A binder at this site had to cover a helical surface where nonpolar side chains lay among hydroxyls, amides and charged groups. Burying the former is generally favorable, but the latter need new partners for the water they lose. The target was a tetratricopeptide repeat protein from Actinomycetes, possibly a single domain of it, and the binder was a nanobody. All structures and binding effects were predicted by a model, and experiments might show something different.

Target sequence: STLLSRANLASAYASAGRTAEAIPLYERTLTDSERILGPHHPDTLVTRDNLASLRGSDDGVPADGSDQ

Starting nanobody: QVQLVESGGGLVQPGGSLRLSCAASGFTSSEFRRSRVGWFRQAPGQGLEAVAAIFRSPGSTYYADSVKGRFTISRDNSKNTLYLQMNSLRAEDTAVYYCAANVSRYETDIYYYDYWGQGTLVTVSS

Predicted complex (target, then binder):
């Protein structure tokens, strides 16, 4: 679907280190996925997780893996 | 070598409880902590079903509608272990249960996991 295609594109940007391009695409994809599929749908959860990972978020993950 | 080994399967009566464990070895602790982890099952003649998963973001968990309220997924990162507590078991829960871990960042396919266990059989029968 269009949501999956956008998620894949965002993931390709992220994997290439193109963070500035990936973030807004993930954000729009997440917003639409929450509206269309629901906040608990696995595709929505994947998109949220990938966006958090890209931002370097430590959304409650302990920082002891902090070799960065 | 990364390995996932399930245990805790067996024969149980309807309405009973069972706790599955999945021991992960060969991961660094940071690899396991950052992984998406999940339980999948396959009943005879059926396709693979995602049962429950824990994503990296806190509170980001998934349960199939068929198991909500009855099953609880959890993980212990200090032991590199994933658990599935199964309560109020029904005959339709009979399946081989697989644990899985995905360490690849930005994967969008919920059925793609880097590592899979060999499975543990759960049979719910009177």
């Amino acid at each position: 679907s269009t949501l999956l295609s956008r998620a894949n594109l965002a993931s390709a940007y992220a994997s290439a280190g193109r963070t500035a391009e990936a973030i807004p695409l993930y954000e729009r994809t997440l917003t639409d996925s929450e509206r269309i599929l629901g906040p608990h749908h696995p595709d929505t959860l994947v998109t949220r997780d990938n966006l958090a990972s890209l931002r370097g978020s430590d959304d409650g993950v302990p920082a002891d893996g902090s070799d960065q | 070598q990364v390995q996932l080994v399930e245990s805790g399967g067996g024969l149980v009566q309807p309405g009973g409880s069972l706790r599955l464990s999945c021991a992960a070895s060969g991961f660094t602790s940071s690899e396991f902590r950052r992984s998406r982890v999940g339980w999948f099952r396959q009943a005879p003649g059926q396709g693979l079903e995602a049962v429950a998963a824990i994503f990296r973001s806190p509170g980001s968990t998934y349960y199939a509608d068929s198991v909500k309220g009855r099953f609880t997924i959890s993980r212990d990162n200090s032991k590199n272990t994933l658990y599935l507590q199964m309560n109020s078991l029904r005959a339709e829960d009979t399946a081989v249960y697989y644990c899985a871990a995905n360490v690849s960042r930005y994967e969008t396919d919920i059925y793609y996991y880097d590592y899979w266990g060999q499975g543990t059989l759960v049979t719910v029968s009177s």

Residues were numbered sequentially along each chain, not by an antibody scheme. Each design made one replacement in the running best, initially the starting nanobody, and was compared with it.

The first design carried Y106V in CDR3, and predicted affinity fell. The tyrosine had rested against the target's Ser11, Ala14, Asn50, Ser53 and Leu54, with backbone hydrogen bonds to Ser11 and Asn50. With valine, the nanobody could not be placed reliably. A short, branched side chain probably could not span the surface that the ring had covered.

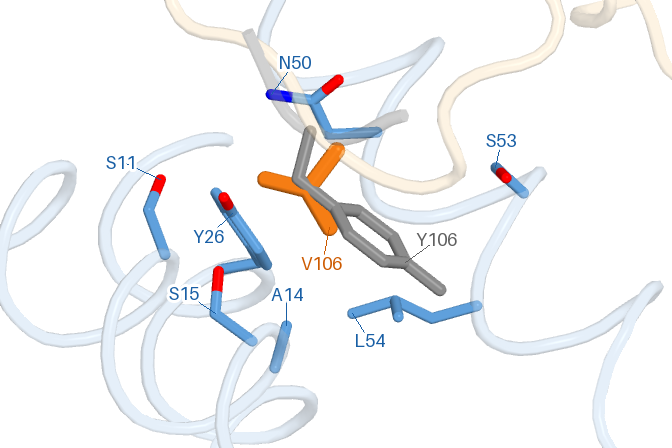
Y106V is shown with the old side chain in gray, the new one in orange and target residues, including Ser11, Ala14, Asn50 and Leu54, in blue. Only one of the repeated predictions is pictured each time, with dashes for its possible hydrogen bonds; the text counts only contacts that most of the models share.

I110N, also in CDR3, was inferior by the score. Isoleucine had leaned on the target's Pro42, whereas the asparagine design had no dependable binding geometry. A proline ring offers a hydrocarbon face, likely a poor partner for a polar amide.

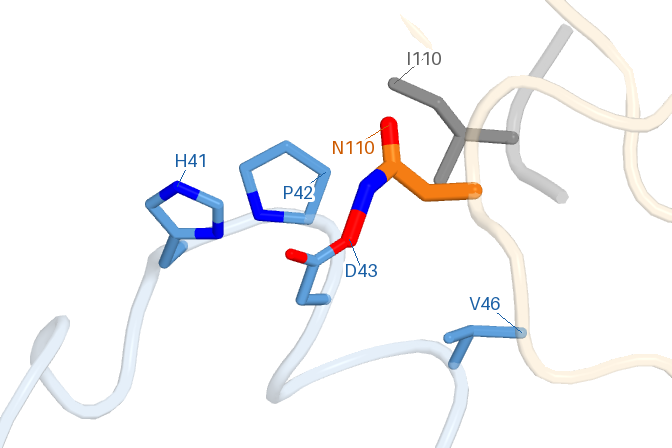
I110N is shown with target His41, Pro42, Asp43 and Val46.

The CDR1 replacement R33K left predicted affinity about where it was. Neither arginine nor lysine kept a lasting contact with the target, so exchanging one positive side chain for another presumably disturbed little. Arginine stayed.

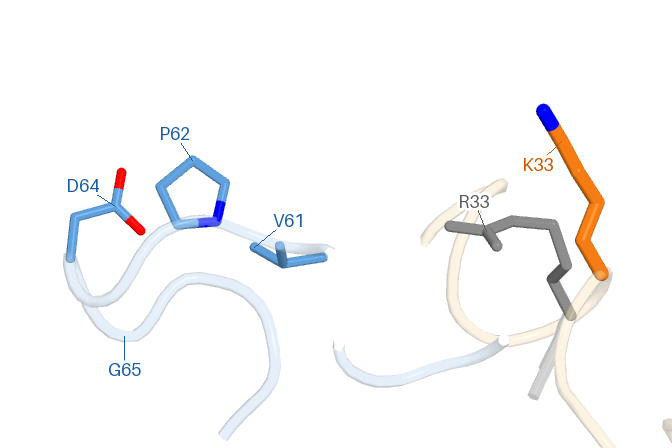
R33K appears alongside target Val61, Pro62, Asp64 and Gly65.

Predicted affinity fell with R36N, another CDR1 replacement. Arginine had lain against the target's Val46, formed a salt bridge with Asp49 and hydrogen-bonded to Asn50. Asparagine is neutral and much shorter, which may explain why the model could not settle on a bound arrangement.

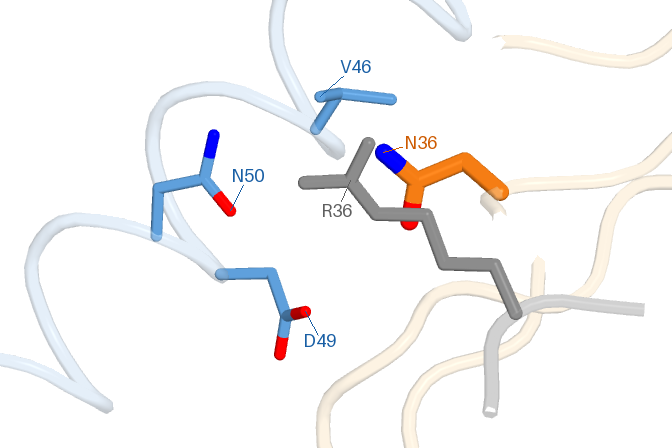
R36N is drawn with target Val46, Asp49 and Asn50.

In CDR2, F55V was inferior to the running best by the score. The phenyl ring had covered the target's Leu45, Val46 and Asp49, neighbors on one helical face, and the valine design yielded no trustworthy complex. Since valine is also nonpolar, the position seemed to need the ring's size or flat shape as well.

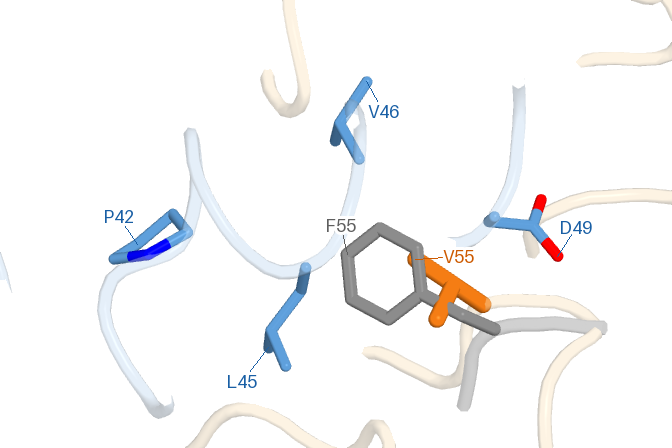
F55V is shown beside target Pro42, Leu45, Val46 and Asp49.

With Y106D in CDR3, predicted affinity fell. The tyrosine's broad contact, from the target's Ser11 and Ala14 across to Leu54, gave way to an uncertain placement. Burying a carboxylate there would probably be costly, but neutral valine had also fared poorly, so loss of the large ring was the simplest shared explanation.

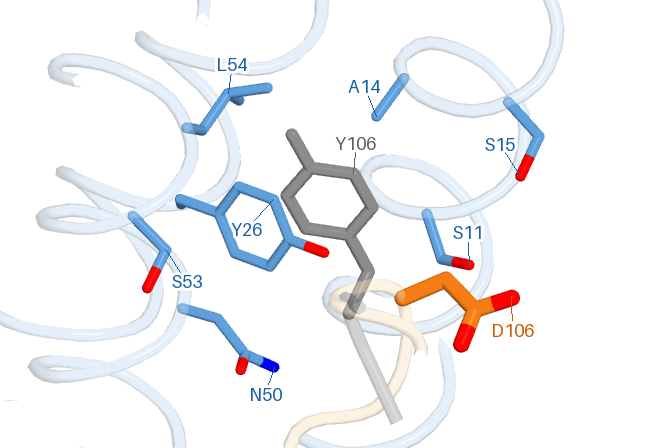
Y106D appears with target residues including Ser11, Ala14, Asn50, Ser53 and Leu54.

Y62F, in CDR2, was level with the running best by the score. Phenylalanine sat against the target's Pro42 just as tyrosine had, suggesting that the hydroxyl added little to the ring's contact. The starting nanobody remained the running best.

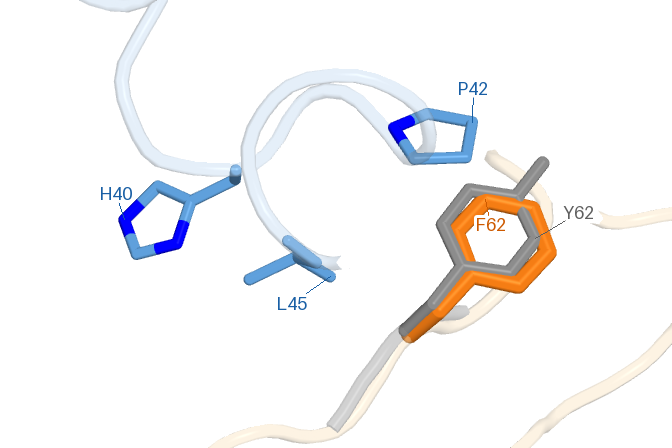
Y62F is drawn with target His40, Pro42 and Leu45.

With I110F in CDR3, predicted affinity rose. Isoleucine had met only the target's Pro42, while phenylalanine reached Val46 too, plausibly covering more of this nonpolar patch. Elsewhere, the binder's Arg36 lost its salt bridge to target Asp49 and its hydrogen bond to Asn50, and binder Arg56 stopped packing against Asp49. The larger ring apparently outweighed those losses, and this design became the running best.

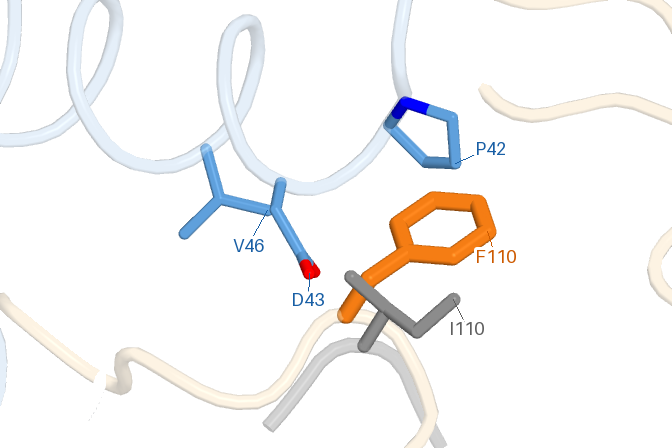
I110F is shown with target Pro42, Asp43 and Val46.

The next design, E107H in CDR3, was inferior by the score. Histidine kept the backbone hydrogen bond that glutamate had made with the target's Asn50, so the contacts did not explain the difference. Glutamate was retained.

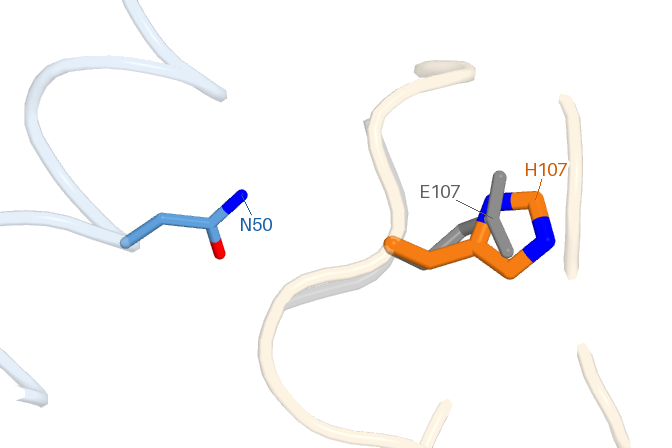
E107H appears beside target Asn50.

R34N in CDR1 made no appreciable difference to predicted affinity. Arginine had rested on Ser66 in the target's tail, and asparagine found no stable partner. The binder's Arg56 regained its packing against target Asp49, while binder Tyr106 lost its backbone hydrogen bond to target Asn50. The tail contact seemed dispensable, but the replacement was not kept.

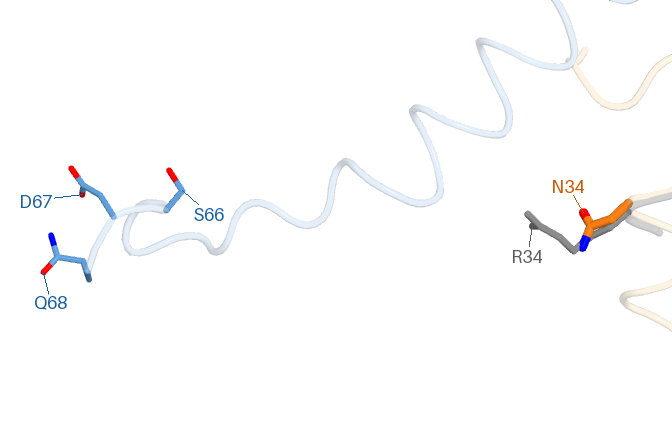
R34N is drawn with target Ser66, Asp67 and Gln68.

R56D, in CDR2, made predicted affinity fall sharply. Arginine had held the target's Asp49 through a salt bridge and a backbone hydrogen bond, and the aspartate design could not be positioned with confidence. Reversing the charge probably set one carboxylate against another, turning attraction into repulsion.

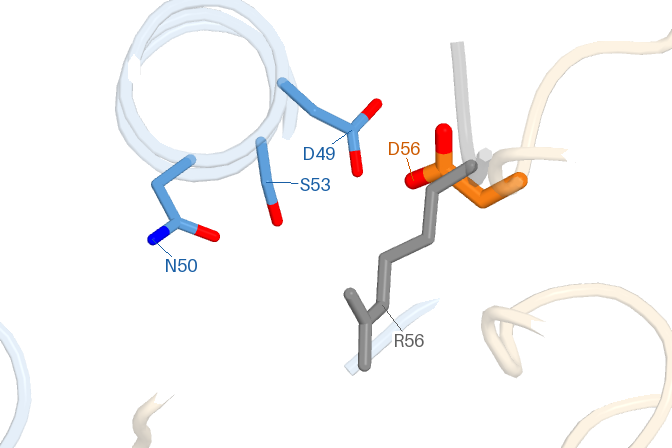
R56D is laid onto the earlier design's pose, with target Asp49, Asn50 and Ser53.

S60I in CDR2 was superior by the score. Serine had made no persistent contact, whereas isoleucine lay against the target's Leu45, Arg48 and Asp49. Even charged residues have methylene groups that a nonpolar side chain can cover, and this extra burial likely helped. The nanobody shifted on the target, and its Tyr106 lost the backbone hydrogen bond to target Asn50. S60I joined I110F in the running best.

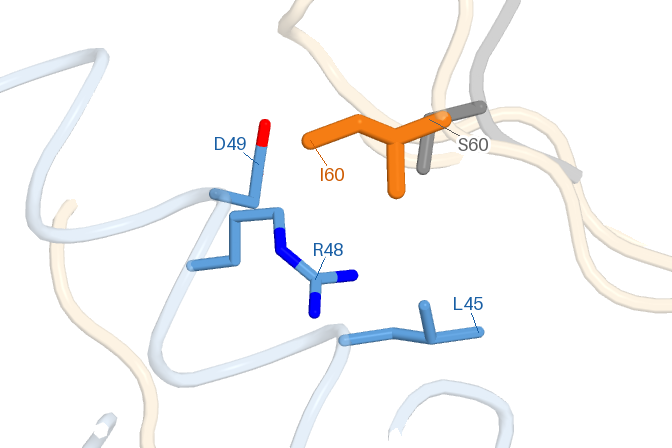
S60I is shown with target Leu45, Arg48 and Asp49.

Predicted affinity held about steady with R105N in CDR3. Arginine had hydrogen-bonded to the backbone and side chain of the target's Ser53, while asparagine merely grazed Ser15. Those bonds may have been worth little more than the bonds to water that could replace them. The running best kept its arginine.

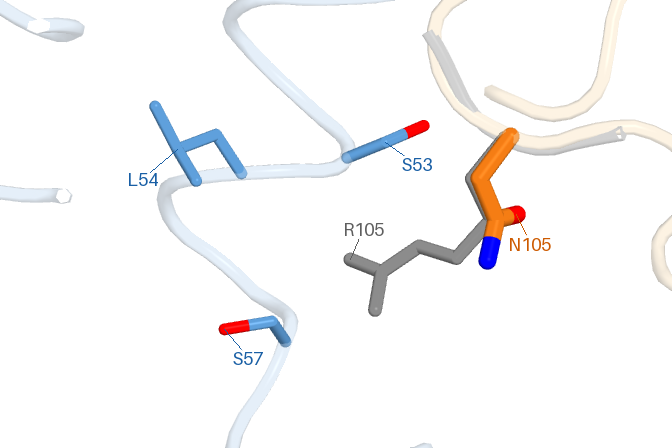
R105N appears with target Ser53, Leu54 and Ser57.

The CDR2 replacement R56P raised predicted affinity. Arginine's salt bridge and backbone hydrogen bond to the target's Asp49 gave way to simple packing of proline against that residue, and the binding orientation shifted. Proline restricts the backbone and may have held the loop in a suitable shape without bringing in a negative charge, as aspartate had. A positive charge was evidently not required in this setting. R56P was carried forward with S60I and I110F.

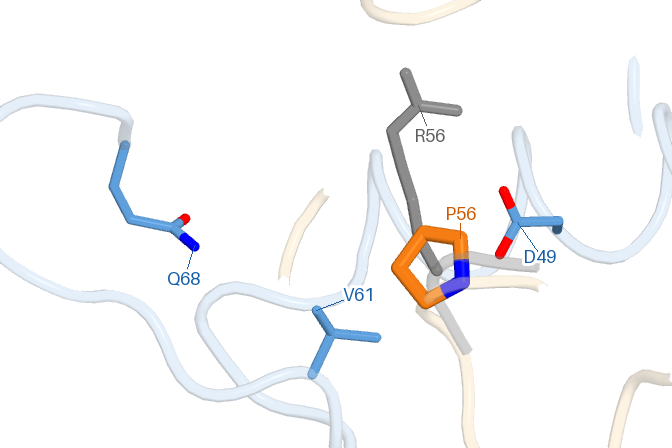
R56P is drawn with target Asp49, Val61 and Gln68.

R34Y in CDR1 was comparable to the running best by the score. By now the arginine only brushed the target's Asp64 and Gln68, and tyrosine held no consistent contact, so the tail apparently offered the ring no useful surface. The binder's Thr108 also stopped packing against target Asn8. The replacement was set aside.

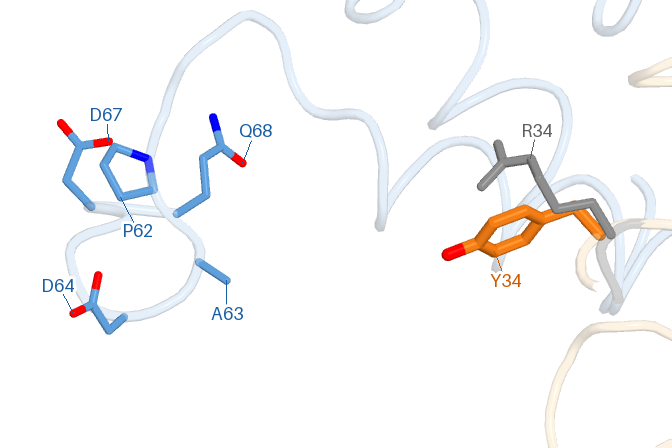
R34Y is shown with target Pro62, Ala63, Asp64, Asp67 and Gln68.

With R34K at the same position, predicted affinity was essentially unchanged. Lysine preserved the charge but not arginine's glancing contact with the target's Asp64 and Gln68. An amide, an aromatic ring and an amine had all been tolerated here, which suggested a peripheral position. Arginine again stayed.

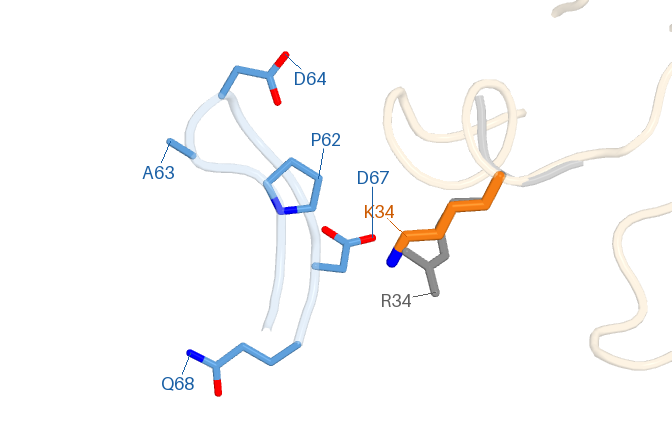
R34K appears with target Pro62, Ala63, Asp64, Asp67 and Gln68.

Y62V in CDR2 was far inferior by the score. Tyrosine had been lying against the target's Pro42 and Leu45, but valine only skimmed His40 and Leu45. The nanobody moved, its Ser57 lost a hydrogen bond to target Asp49, and its Ile60 came away from target Arg48 and Asp49. Given the earlier tolerance of phenylalanine, the aromatic ring probably both covered the patch and helped seat the rest of CDR2.

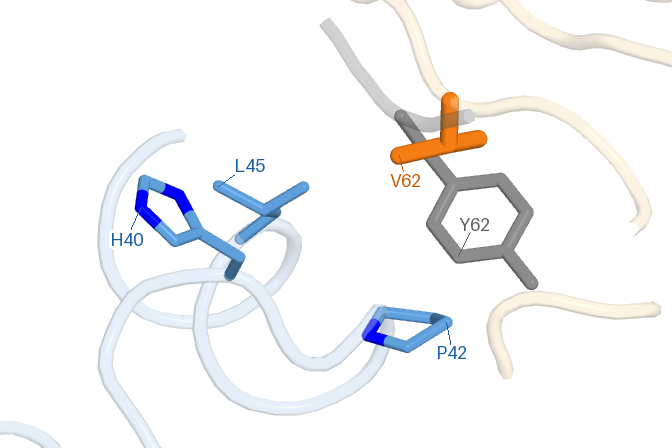
Y62V is drawn with target His40, Pro42 and Leu45.

With Y111I in CDR3, predicted affinity fell steeply. Tyrosine had made only a faint contact with the target's Pro42, yet the isoleucine design had no reliable bound position. That contact did not account for so large an effect. The ring may have supported the loop's own shape, though this remained conjecture.

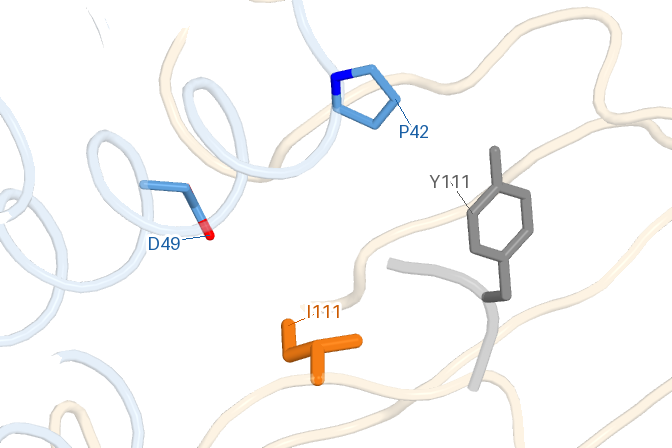
Y111I is laid onto the earlier design's pose, with target Pro42 and Asp49.

The best design overall combined R56P, S60I and I110F. It was far superior to the starting nanobody by the score, and its interface was modelled with confidence.

Final nanobody: QVQLVESGGGLVQPGGSLRLSCAASGFTSSEFRRSRVGWFRQAPGQGLEAVAAIFPSPGITYYADSVKGRFTISRDNSKNTLYLQMNSLRAEDTAVYYCAANVSRYETDFYYYDYWGQGTLVTVSS

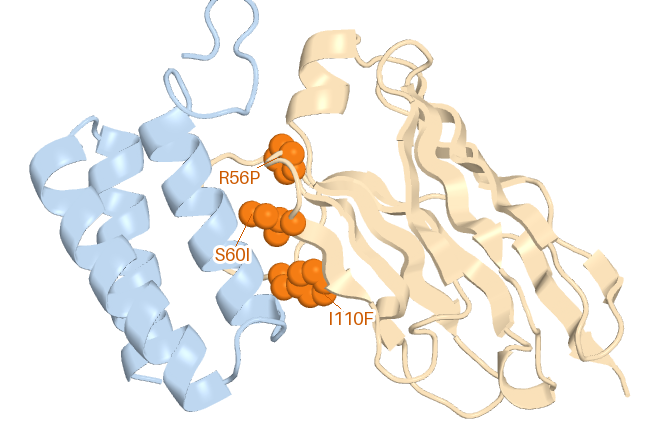
The whole final complex is shown with the target in pale blue, the binder in pale orange and the side chains from R56P, S60I and I110F as orange spheres.

The predictions favored broad nonpolar coverage of the target's Pro42, Leu45 and Val46, extending to Arg48 and Asp49. The binder supplied it with aromatic rings at 55, 62 and 110, isoleucine at 60 and proline at 56. On the adjoining surface, they favored tyrosine at binder position 106, reaching from target Ser11 and Ala14 to Leu54. Hydrogen bonds accompanied this packing, linking binder Ser57 to target Asp49, binder Tyr106 and Glu107 to target Asn50, and binder Thr108 to target Asn8. The binder's Glu107 and Tyr111 were preferred over the alternatives tried, for reasons their contacts left unclear.

Positive charge was a less consistent guide. The binder's Arg36 mattered in the starting design but lost its polar contacts later, and binder positions 33, 34 and 105 tolerated every replacement tried. The changes to avoid, according to the predictions, were smaller, nonaromatic side chains at binder positions 55, 62, 106 and 111, a small polar residue at 110 facing target Pro42, and a negative charge at 56 beside target Asp49.